# Designing a minibinder against a Streptomyces recombinase family protein

The target is a recombinase family protein from Streptomyces.

Target sequence: MSPHNAVKHGADVLSLVAFDRGREKHTGGGTPTAGRDHPSWPRTSAQVKGQSRAGQLRGLRQHFYRQTVGAQADHPLRVLAYSLVPSPRARPDEDWGTLQAEADQLGYAIAARLHDVAVPVTTTYFPASSASQGVYTPPWDRPGWREAERQLREGLADGVLVLDRHNISSDDDEYHAVIKHLGEHCRAFLHLVISEEPVAPT

Starting binder sequence: MRLASLSPEERRAFSRLVMRLYRYAEYFFGVEDEEDFFAALSDPEKKRRMFEKVAGGDESLFSSLEEIRELFEEAMRQ

Computed backbone of the complex, before any changes:
Amino acid sequence: MSPHNAVKHGADVLSLVAFDRGREKHTGGGTPTAGRDHPSWPRTSAQVKGQSRAGQLRGLRQHFYRQTVGAQADHPLRVLAYSLVPSPRARPDEDWGTLQAEADQLGYAIAARLHDVAVPVTTTYFPASSASQGVYTPPWDRPGWREAERQLREGLADGVLVLDRHNISSDDDEYHAVIKHLGEHCRAFLHLVISEEPVAPT
Amino acid sequence: MRLASLSPEERRAFSRLVMRLYRYAEYFFGVEDEEDFFAALSDPEKKRRMFEKVAGGDESLFSSLEEIRELFEEAMRQ
Repeated sequence: MSPHNAVKHGADVLSLVAFDRGREKHTGGGTPTAGRDHPSWPRTSAQVKGQSRAGQLRGLRQHFYRQTVGAQADHPLRVLAYSLVPSPRARPDEDWGTLQAEADQLGYAIAARLHDVAVPVTTTYFPASSASQGVYTPPWDRPGWREAERQLREGLADGVLVLDRHNISSDDDEYHAVIKHLGEHCRAFLHLVISEEPVAPT
Repeated sequence: MRLASLSPEERRAFSRLVMRLYRYAEYFFGVEDEEDFFAALSDPEKKRRMFEKVAGGDESLFSSLEEIRELFEEAMRQ
């Protein structure tokens, strides 16, 4: 592991990961005792922490990445390259180039390349119009994604590599569900070339 | 049972709907198999959420869990 990665992930992760192993941890459930520092009201919930939804989702994604890497440290990780192309005539070829470059940079092996065509949410026999905030079918209804999930469950790869979150879903609840499902049920991580939260231009 | 009166095309449409319910449950409730799926369908709040997202909230599309189970088991055999 490179010194750069060890510094960024190891030290901070080890400090925080202790909470995961903390059987001696804070008794948890204890009744809060003090409010002297809290005059009358907290500010609105929008001001709590200031963390955006995108930042929270990135944190969850990074949590499962660290969990996967920690279980298999220092061996080559295998990823499925996945692309959601915008139309039936679009080709994922440009995406493959970008995903290969990212995999090369990080030492990932691309085990397979899978793609889906973005399809608007449609109803054929029974409408589902109240369902998704996303305009397109969710990942679990896409044949390429179902194949990716099958390969992960069979242990053929350790994670999925995509350009950005829109290849998964623009709906925060769907995106959250995918990250959790991969981590908890497939023992796999999700990696984005372009992070969920735009870095402030400053 | 009502399923026996469906045309083949109607039966396929109901089968697709059941599989959408199952996939939603896999992702939102951690369902891993048939037993988990039917436990989720027996929980009124989870059932409401599945149908709201997948079928416009219309839980009356199926008369019983047995209809759902028959379609689910058929779909899983394919």

All structures and outcomes here, however plausible, are computed predictions and have not been measured.

## The first helix and the loop after it

Problem: In round 1, what do the swaps R16K, Y27I and K53F do to the starting binder, our first reference?

Solution: The variant ranks far worse, and no reliable binding pose emerges. In the reference, binder Tyr27 lies against target Trp140, Glu149, Ala177, Val178 and His181, and hydrogen bonds to Trp145 and Glu149. Isoleucine has neither its ring nor its hydroxyl. Binder Arg16 and Lys53 make no lasting contact, so Y27I is the likeliest cause.

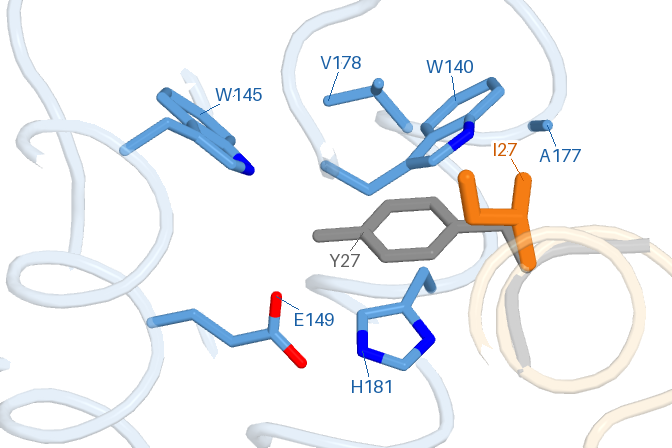
Y27I beside target Trp140, Trp145 and Glu149, with the old side chain gray, the new one orange and target residues blue. Here and below, any dashes link polar atoms that lie close in one sampled model; some don't hold up in repeat predictions, and the text doesn't count them.

Problem: How do E10W and L17I fare in round 2?

Solution: They rank about level with the reference and are not kept. Binder Glu10 grazes target Tyr125, and binder Leu17 rests on target Phe126. Neither replacement holds a contact, and the binder shifts. The contacts do not explain why this costs so little.

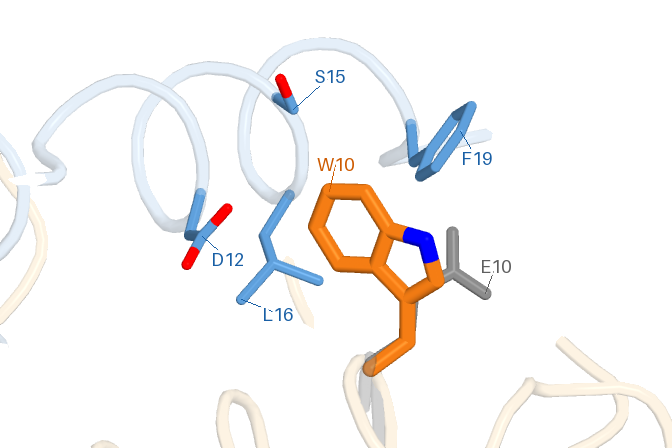
E10W, with target Asp12, Ser15, Leu16 and Phe19.

Problem: What follows from R20Q and R23K in round 3?

Solution: This pair ranks much worse, leaving the binder's placement uncertain. Binder Arg23 lies against target Trp140 and Arg146 and forms a salt bridge with Asp141, while binder Arg20 only brushes target Phe126 and Asp141. Lysine keeps the charge, so arginine's reach and flat end group may matter, though R20Q could also be responsible.

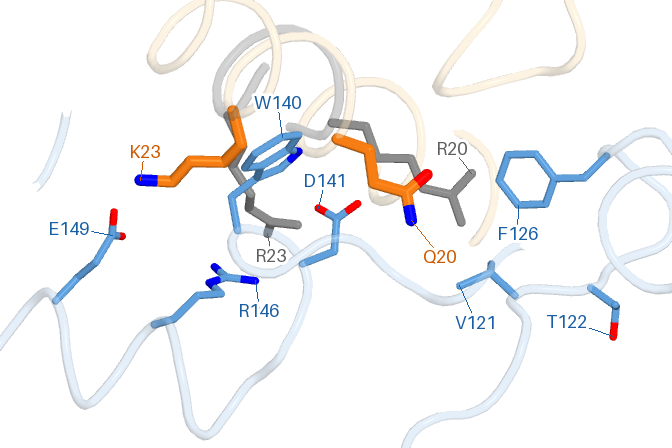
R23K and R20Q, with target Phe126, Trp140, Asp141 and Arg146.

Problem: Round 4 brings E32Y and S42E. How does the design compare?

Solution: It ranks better and becomes the reference. In the binder's loop, Glu32 hydrogen bonds to target His185, whereas Tyr32 rests against both His181 and His185. An aromatic ring plausibly covers these histidines better than a carboxylate does. Binder Arg23 also gains a hydrogen bond to the backbone of target Trp140. Binder position 42 has no stable contact either way, so E32Y is the likelier contributor.

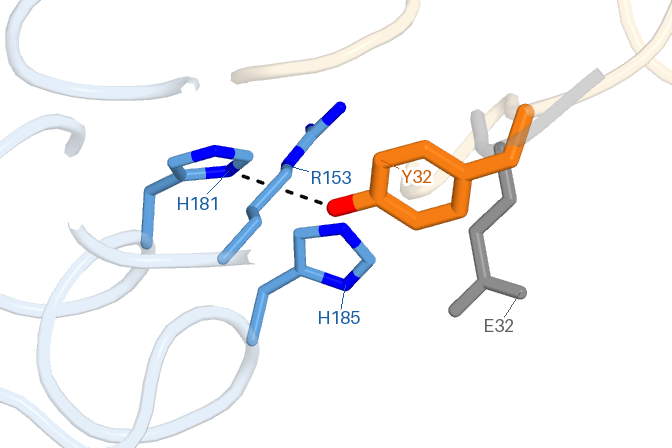
E32Y, with target Arg153, His181 and His185.

## Inner and outer faces of the first helix

Problem: Where do E26M, F28H and R77A leave the design in round 5?

Solution: It ranks far worse, without a dependable pose. Binder Phe28 sits against target Trp140, Asp173 and Ala177, a spot that the smaller, more polar histidine may fill poorly. E26M removes a negative charge near target Glu149, which should be harmless, and binder Arg77 makes no stable contact. Suspicion falls on F28H.

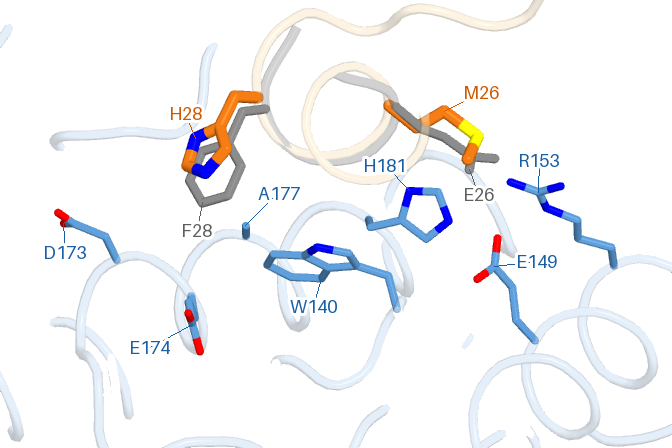
F28H and E26M, with target Trp140, Glu149, Asp173 and Ala177.

Problem: What happens in round 6, when R77A comes with S15R and R16D?

Solution: The result ranks better, and all three swaps join the reference. None of these positions touches the target steadily, before or after, and a salt bridge from binder Lys53 to target Asp171 is lost. The contacts leave this gain unexplained.

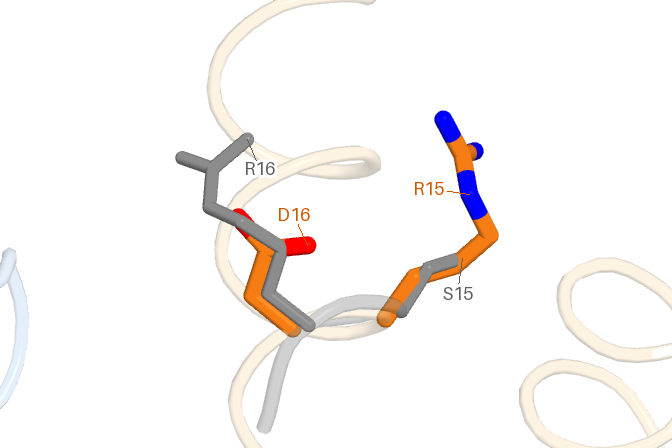
R16D and S15R, with no target residue close enough to draw.

Problem: How does the binder respond to L17Q, R23L and Y27F in round 7?

Solution: It ranks much worse and cannot be placed with confidence. Glutamine puts a polar group where binder Leu17 meets target Phe126. Leucine cannot make the salt bridge from binder Arg23 to target Asp141, and phenylalanine lacks the hydrogen-bonding hydroxyl of binder Tyr27. Any of these could contribute.

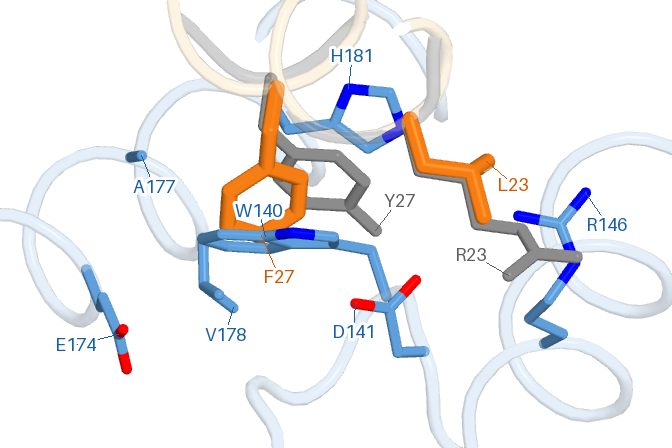
Y27F and R23L, with target Trp140, Asp141 and His181.

Problem: Round 8 combines Y27F, F28L and A55S. What is the effect?

Solution: The combination ranks far worse, with no settled pose. Binder positions 27 and 28 remain hydrophobic, but one loses its hydroxyl and the other its ring, both beside target Trp140. Since binder Ala55 has no lasting contact, this suggests that hydrophobicity alone is not enough here.

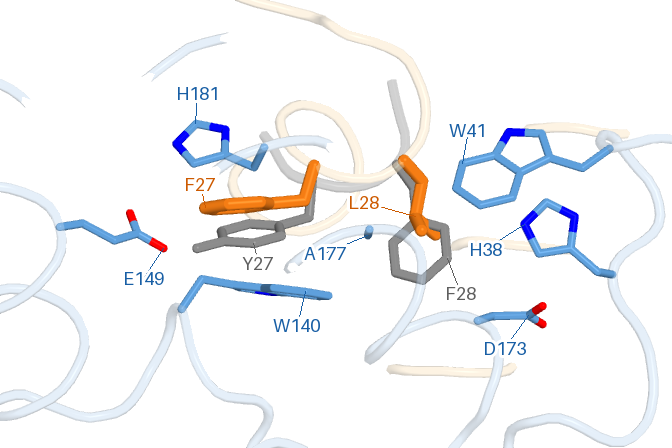
Y27F and F28L, with target Trp140, Glu149, Asp173 and Ala177.

Problem: What do R20E and Y27W produce in round 9?

Solution: They produce a design that ranks far worse and has no clear docking position. Tryptophan is aromatic, but it is bulkier than binder Tyr27 and places its hydrogen-bond donor differently. R20E also puts a negative charge near target Asp141, so poor fit and repulsion are both possible.

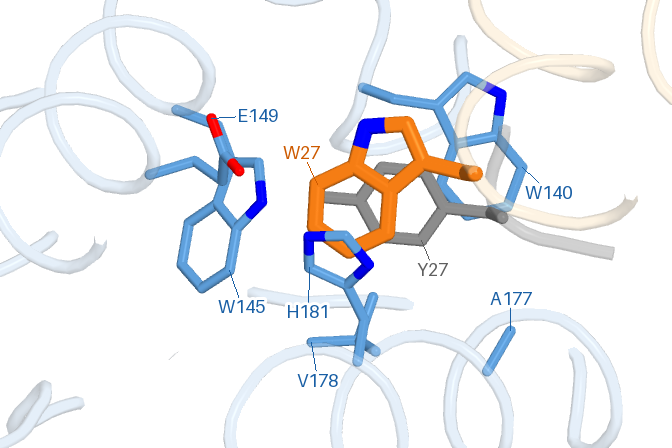
Y27W, with target Trp140, Trp145, Glu149 and His181.

## Around target Phe126 and Trp140

Problem: How do A13Y, R23M and F28L compare with the reference in round 10?

Solution: They rank much worse, and the pose becomes unreliable even with binder Tyr27 intact. Binder Ala13 fits against target Tyr125 and Phe126, where tyrosine may be too large. The other swaps remove the charge that pairs with target Asp141 and a ring that meets Trp140. Their separate effects are unknown.

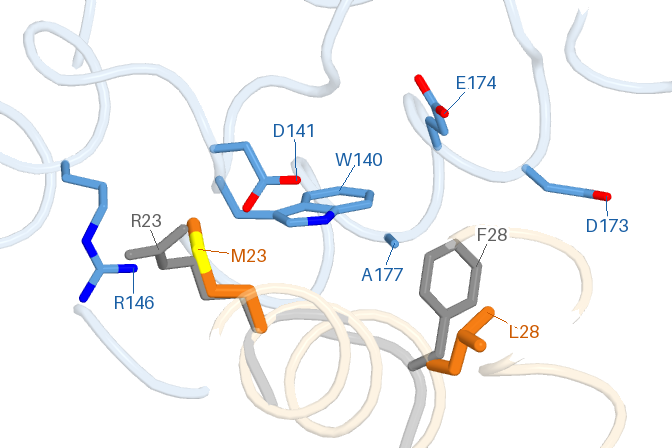
R23M and F28L, with target Trp140, Asp141 and Ala177.

Problem: What comes of R23D, Y27W and L61Q in round 11?

Solution: This set ranks far worse, yielding no trustworthy pose. Aspartate would face target Asp141 with a like charge in place of a salt bridge. Tryptophan reshapes the ring at binder position 27, and glutamine makes polar a loop position where binder Leu61 touches target Phe126 in the starting design. Each is a plausible cost.

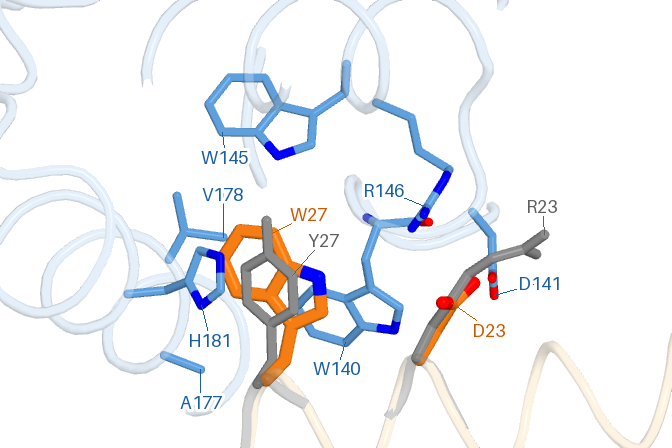
Y27W and R23D, with target Trp140, Asp141, Trp145 and Arg146.

Problem: Round 12 introduces F14L, Y27N and F28N. Where does it rank?

Solution: It ranks far worse, with the binder's position unresolved. Binder Phe14 normally leans on target Phe126, while binder Tyr27 and Phe28 share target Trp140 and Ala177. Asparagine can hydrogen bond, but is probably too short and polar to cover that surface.

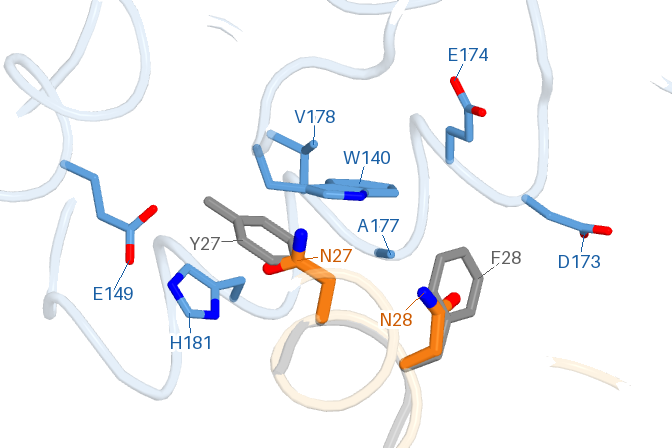
Y27N and F28N, with target Trp140, Glu149 and Ala177.

Problem: And if F14L accompanies Y27F and F28K, as in round 13?

Solution: The design again ranks much worse and finds no convincing pose. Lysine at binder position 28 could in principle pair with target Asp173, but it gives up the ring against Trp140. Losing the binder's Tyr27 hydroxyl and Phe14 ring may add to the damage.

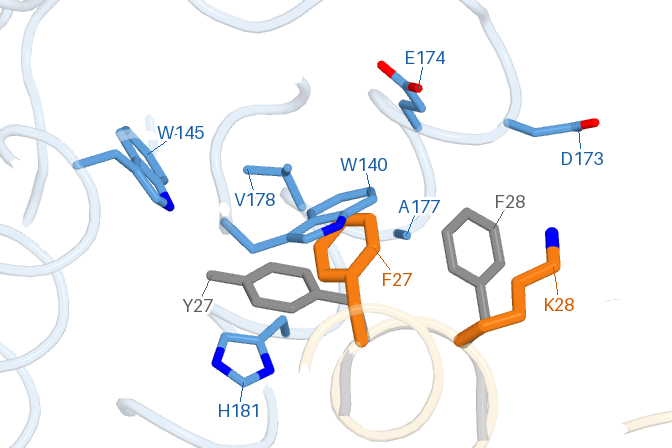
Y27F and F28K, with target Trp140, Asp173 and Glu174.

Problem: What is the result of E9K, Y24G and K53M in round 14?

Solution: The variant ranks far worse, and its pose moves. Binder Lys9 now grazes target Tyr125, binder position 24 brushes target Trp140 before and after, and binder position 53 holds no contact. These small differences explain little. Glycine may destabilize the helix that carries binder Arg23, Tyr27 and Phe28.

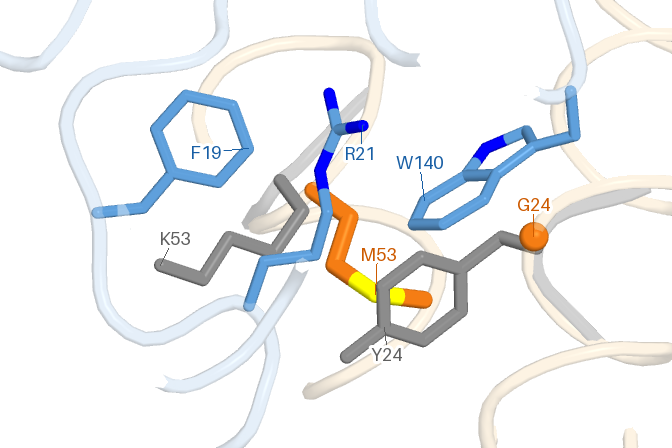
K53M and Y24G, with target Phe19, Arg21 and Trp140.

Problem: How does round 15 turn out, with A13F, Y27T and K53Q?

Solution: It ranks much worse, and no firm pose is predicted. Threonine keeps a hydroxyl, but probably cannot reach target Trp145 and Glu149 as binder Tyr27 does. Phenylalanine at binder position 13 may also crowd target Tyr125 and Phe126. Binder Lys53 has no stable contact to lose.

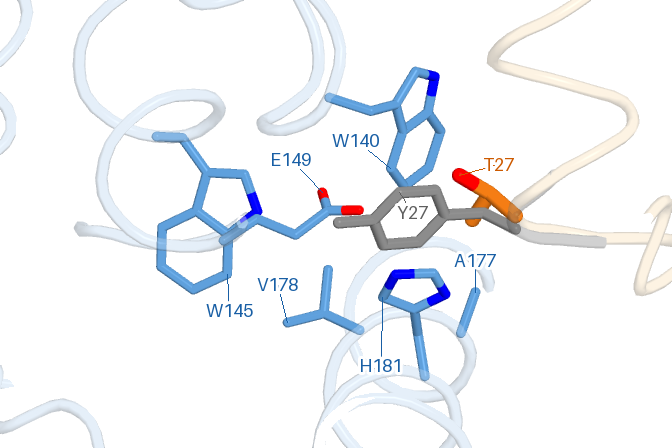
Y27T, with target Trp140, Trp145, Glu149 and Val178.

## The edges of the interface

Problem: What do M1P, E26M and E67Q do in round 16?

Solution: Together they rank better and form the new reference. Binder Glu26 sits near the like charge of target Glu149, whereas neutral Met26 lightly touches target Glu149 and His181. Binder Arg20 also gains a hydrogen bond to the backbone of target Phe126. Relief of repulsion is a reasonable reading, as binder positions 1 and 67 make no lasting contact, but E26M is not tested alone. Both E26M and R77A now appear in improved designs, strengthening the case against F28H in round 5.

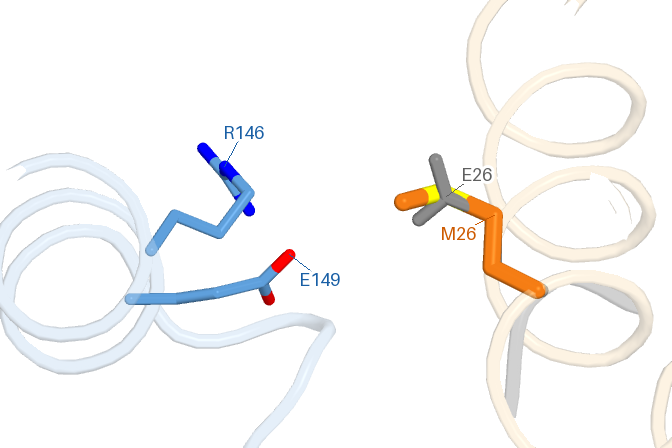
E26M, with target Arg146 and Glu149.

Problem: Round 17 applies R12A, L21M and S60G. How does the design fare?

Solution: It ranks far worse. None of these positions holds a target contact before or after, yet the binder shifts. Its Arg20 loses the backbone hydrogen bond to target Phe126, and its Arg23 no longer rests against target Asp141. An indirect effect on the binder's shape is possible.

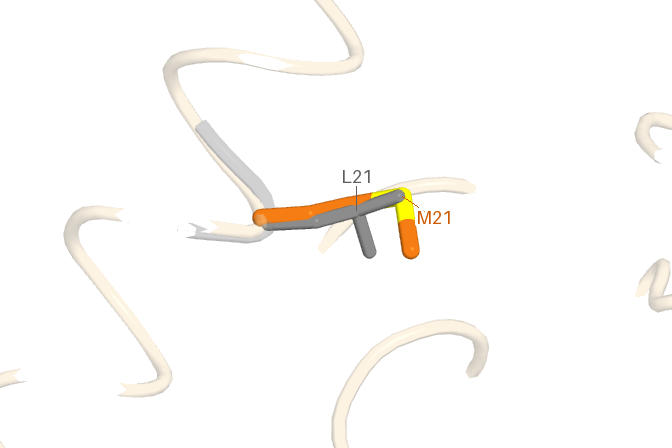
L21M, with no target residue near enough to show.

Problem: What changes with R20H and A55V in round 18?

Solution: The pair ranks much worse and is not kept. Binder His20 lies against target Tyr125 and Asp141 and hydrogen bonds to Asp141, but lacks arginine's bond to the Phe126 backbone. Binder position 55 trades a faint touch on target Pro127 for one on Ser129. The pose moves and binder Arg23 stops resting on target Asp141, so the new contacts may come at the expense of more useful ones.

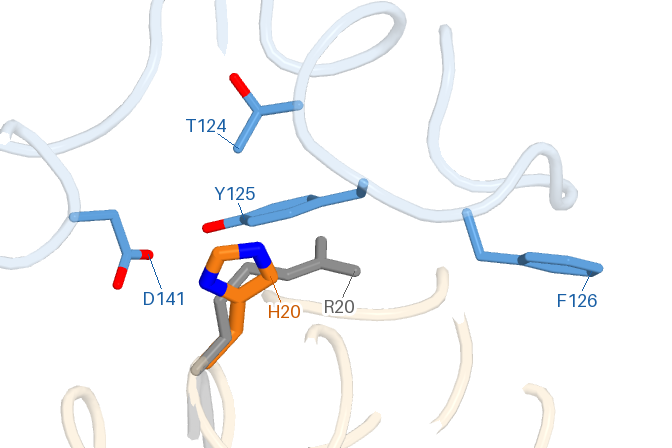
R20H, with target Thr124, Tyr125, Phe126 and Asp141.

## The whole interface

The best design comes from round 16 and carries M1P, S15R, R16D, E26M, E32Y, S42E, E67Q and R77A. It ranks far better than the start, and its interface is predicted with confidence.

Final binder sequence: PRLASLSPEERRAFRDLVMRLYRYAMYFFGVYDEEDFFAALEDPEKKRRMFEKVAGGDESLFSSLEQIRELFEEAMAQ

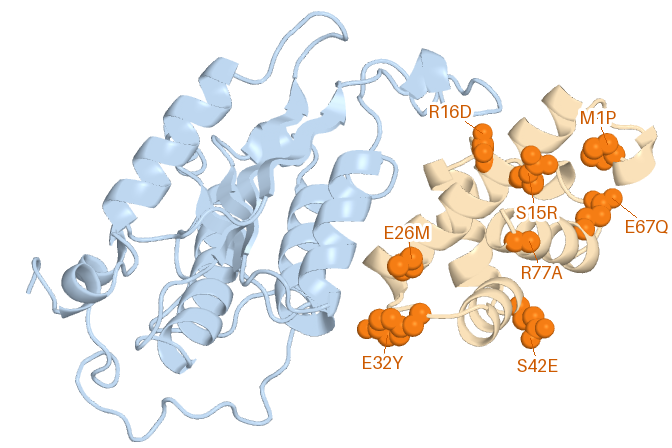
The final complex, with the target pale blue, the binder pale orange and side chains that differ from the start as orange spheres.

The predictions favor an interface carried by the binder's first helix. Tyrosine at position 27 supplies a ring for target Trp140, Ala177, Val178 and His181, and a hydroxyl for Trp145 and Glu149. Phenylalanine at 28 covers target Trp140, Asp173 and Ala177. Arginine at 23 pairs with target Asp141, and arginine at 20 reaches the backbone of target Phe126. Every variant replacing one of these four ranks far worse, though always alongside other swaps.

Around this center, the favored binder keeps small Ala13 and hydrophobic Phe14 and Leu17 against target Phe126, an aromatic residue at 32 against target His185, and a neutral one at 26 near target Glu149. The predictions argue against acidic side chains facing target Asp141 or Glu149, glycine within the first helix, and even conservative substitutes for the binder's central rings and arginines.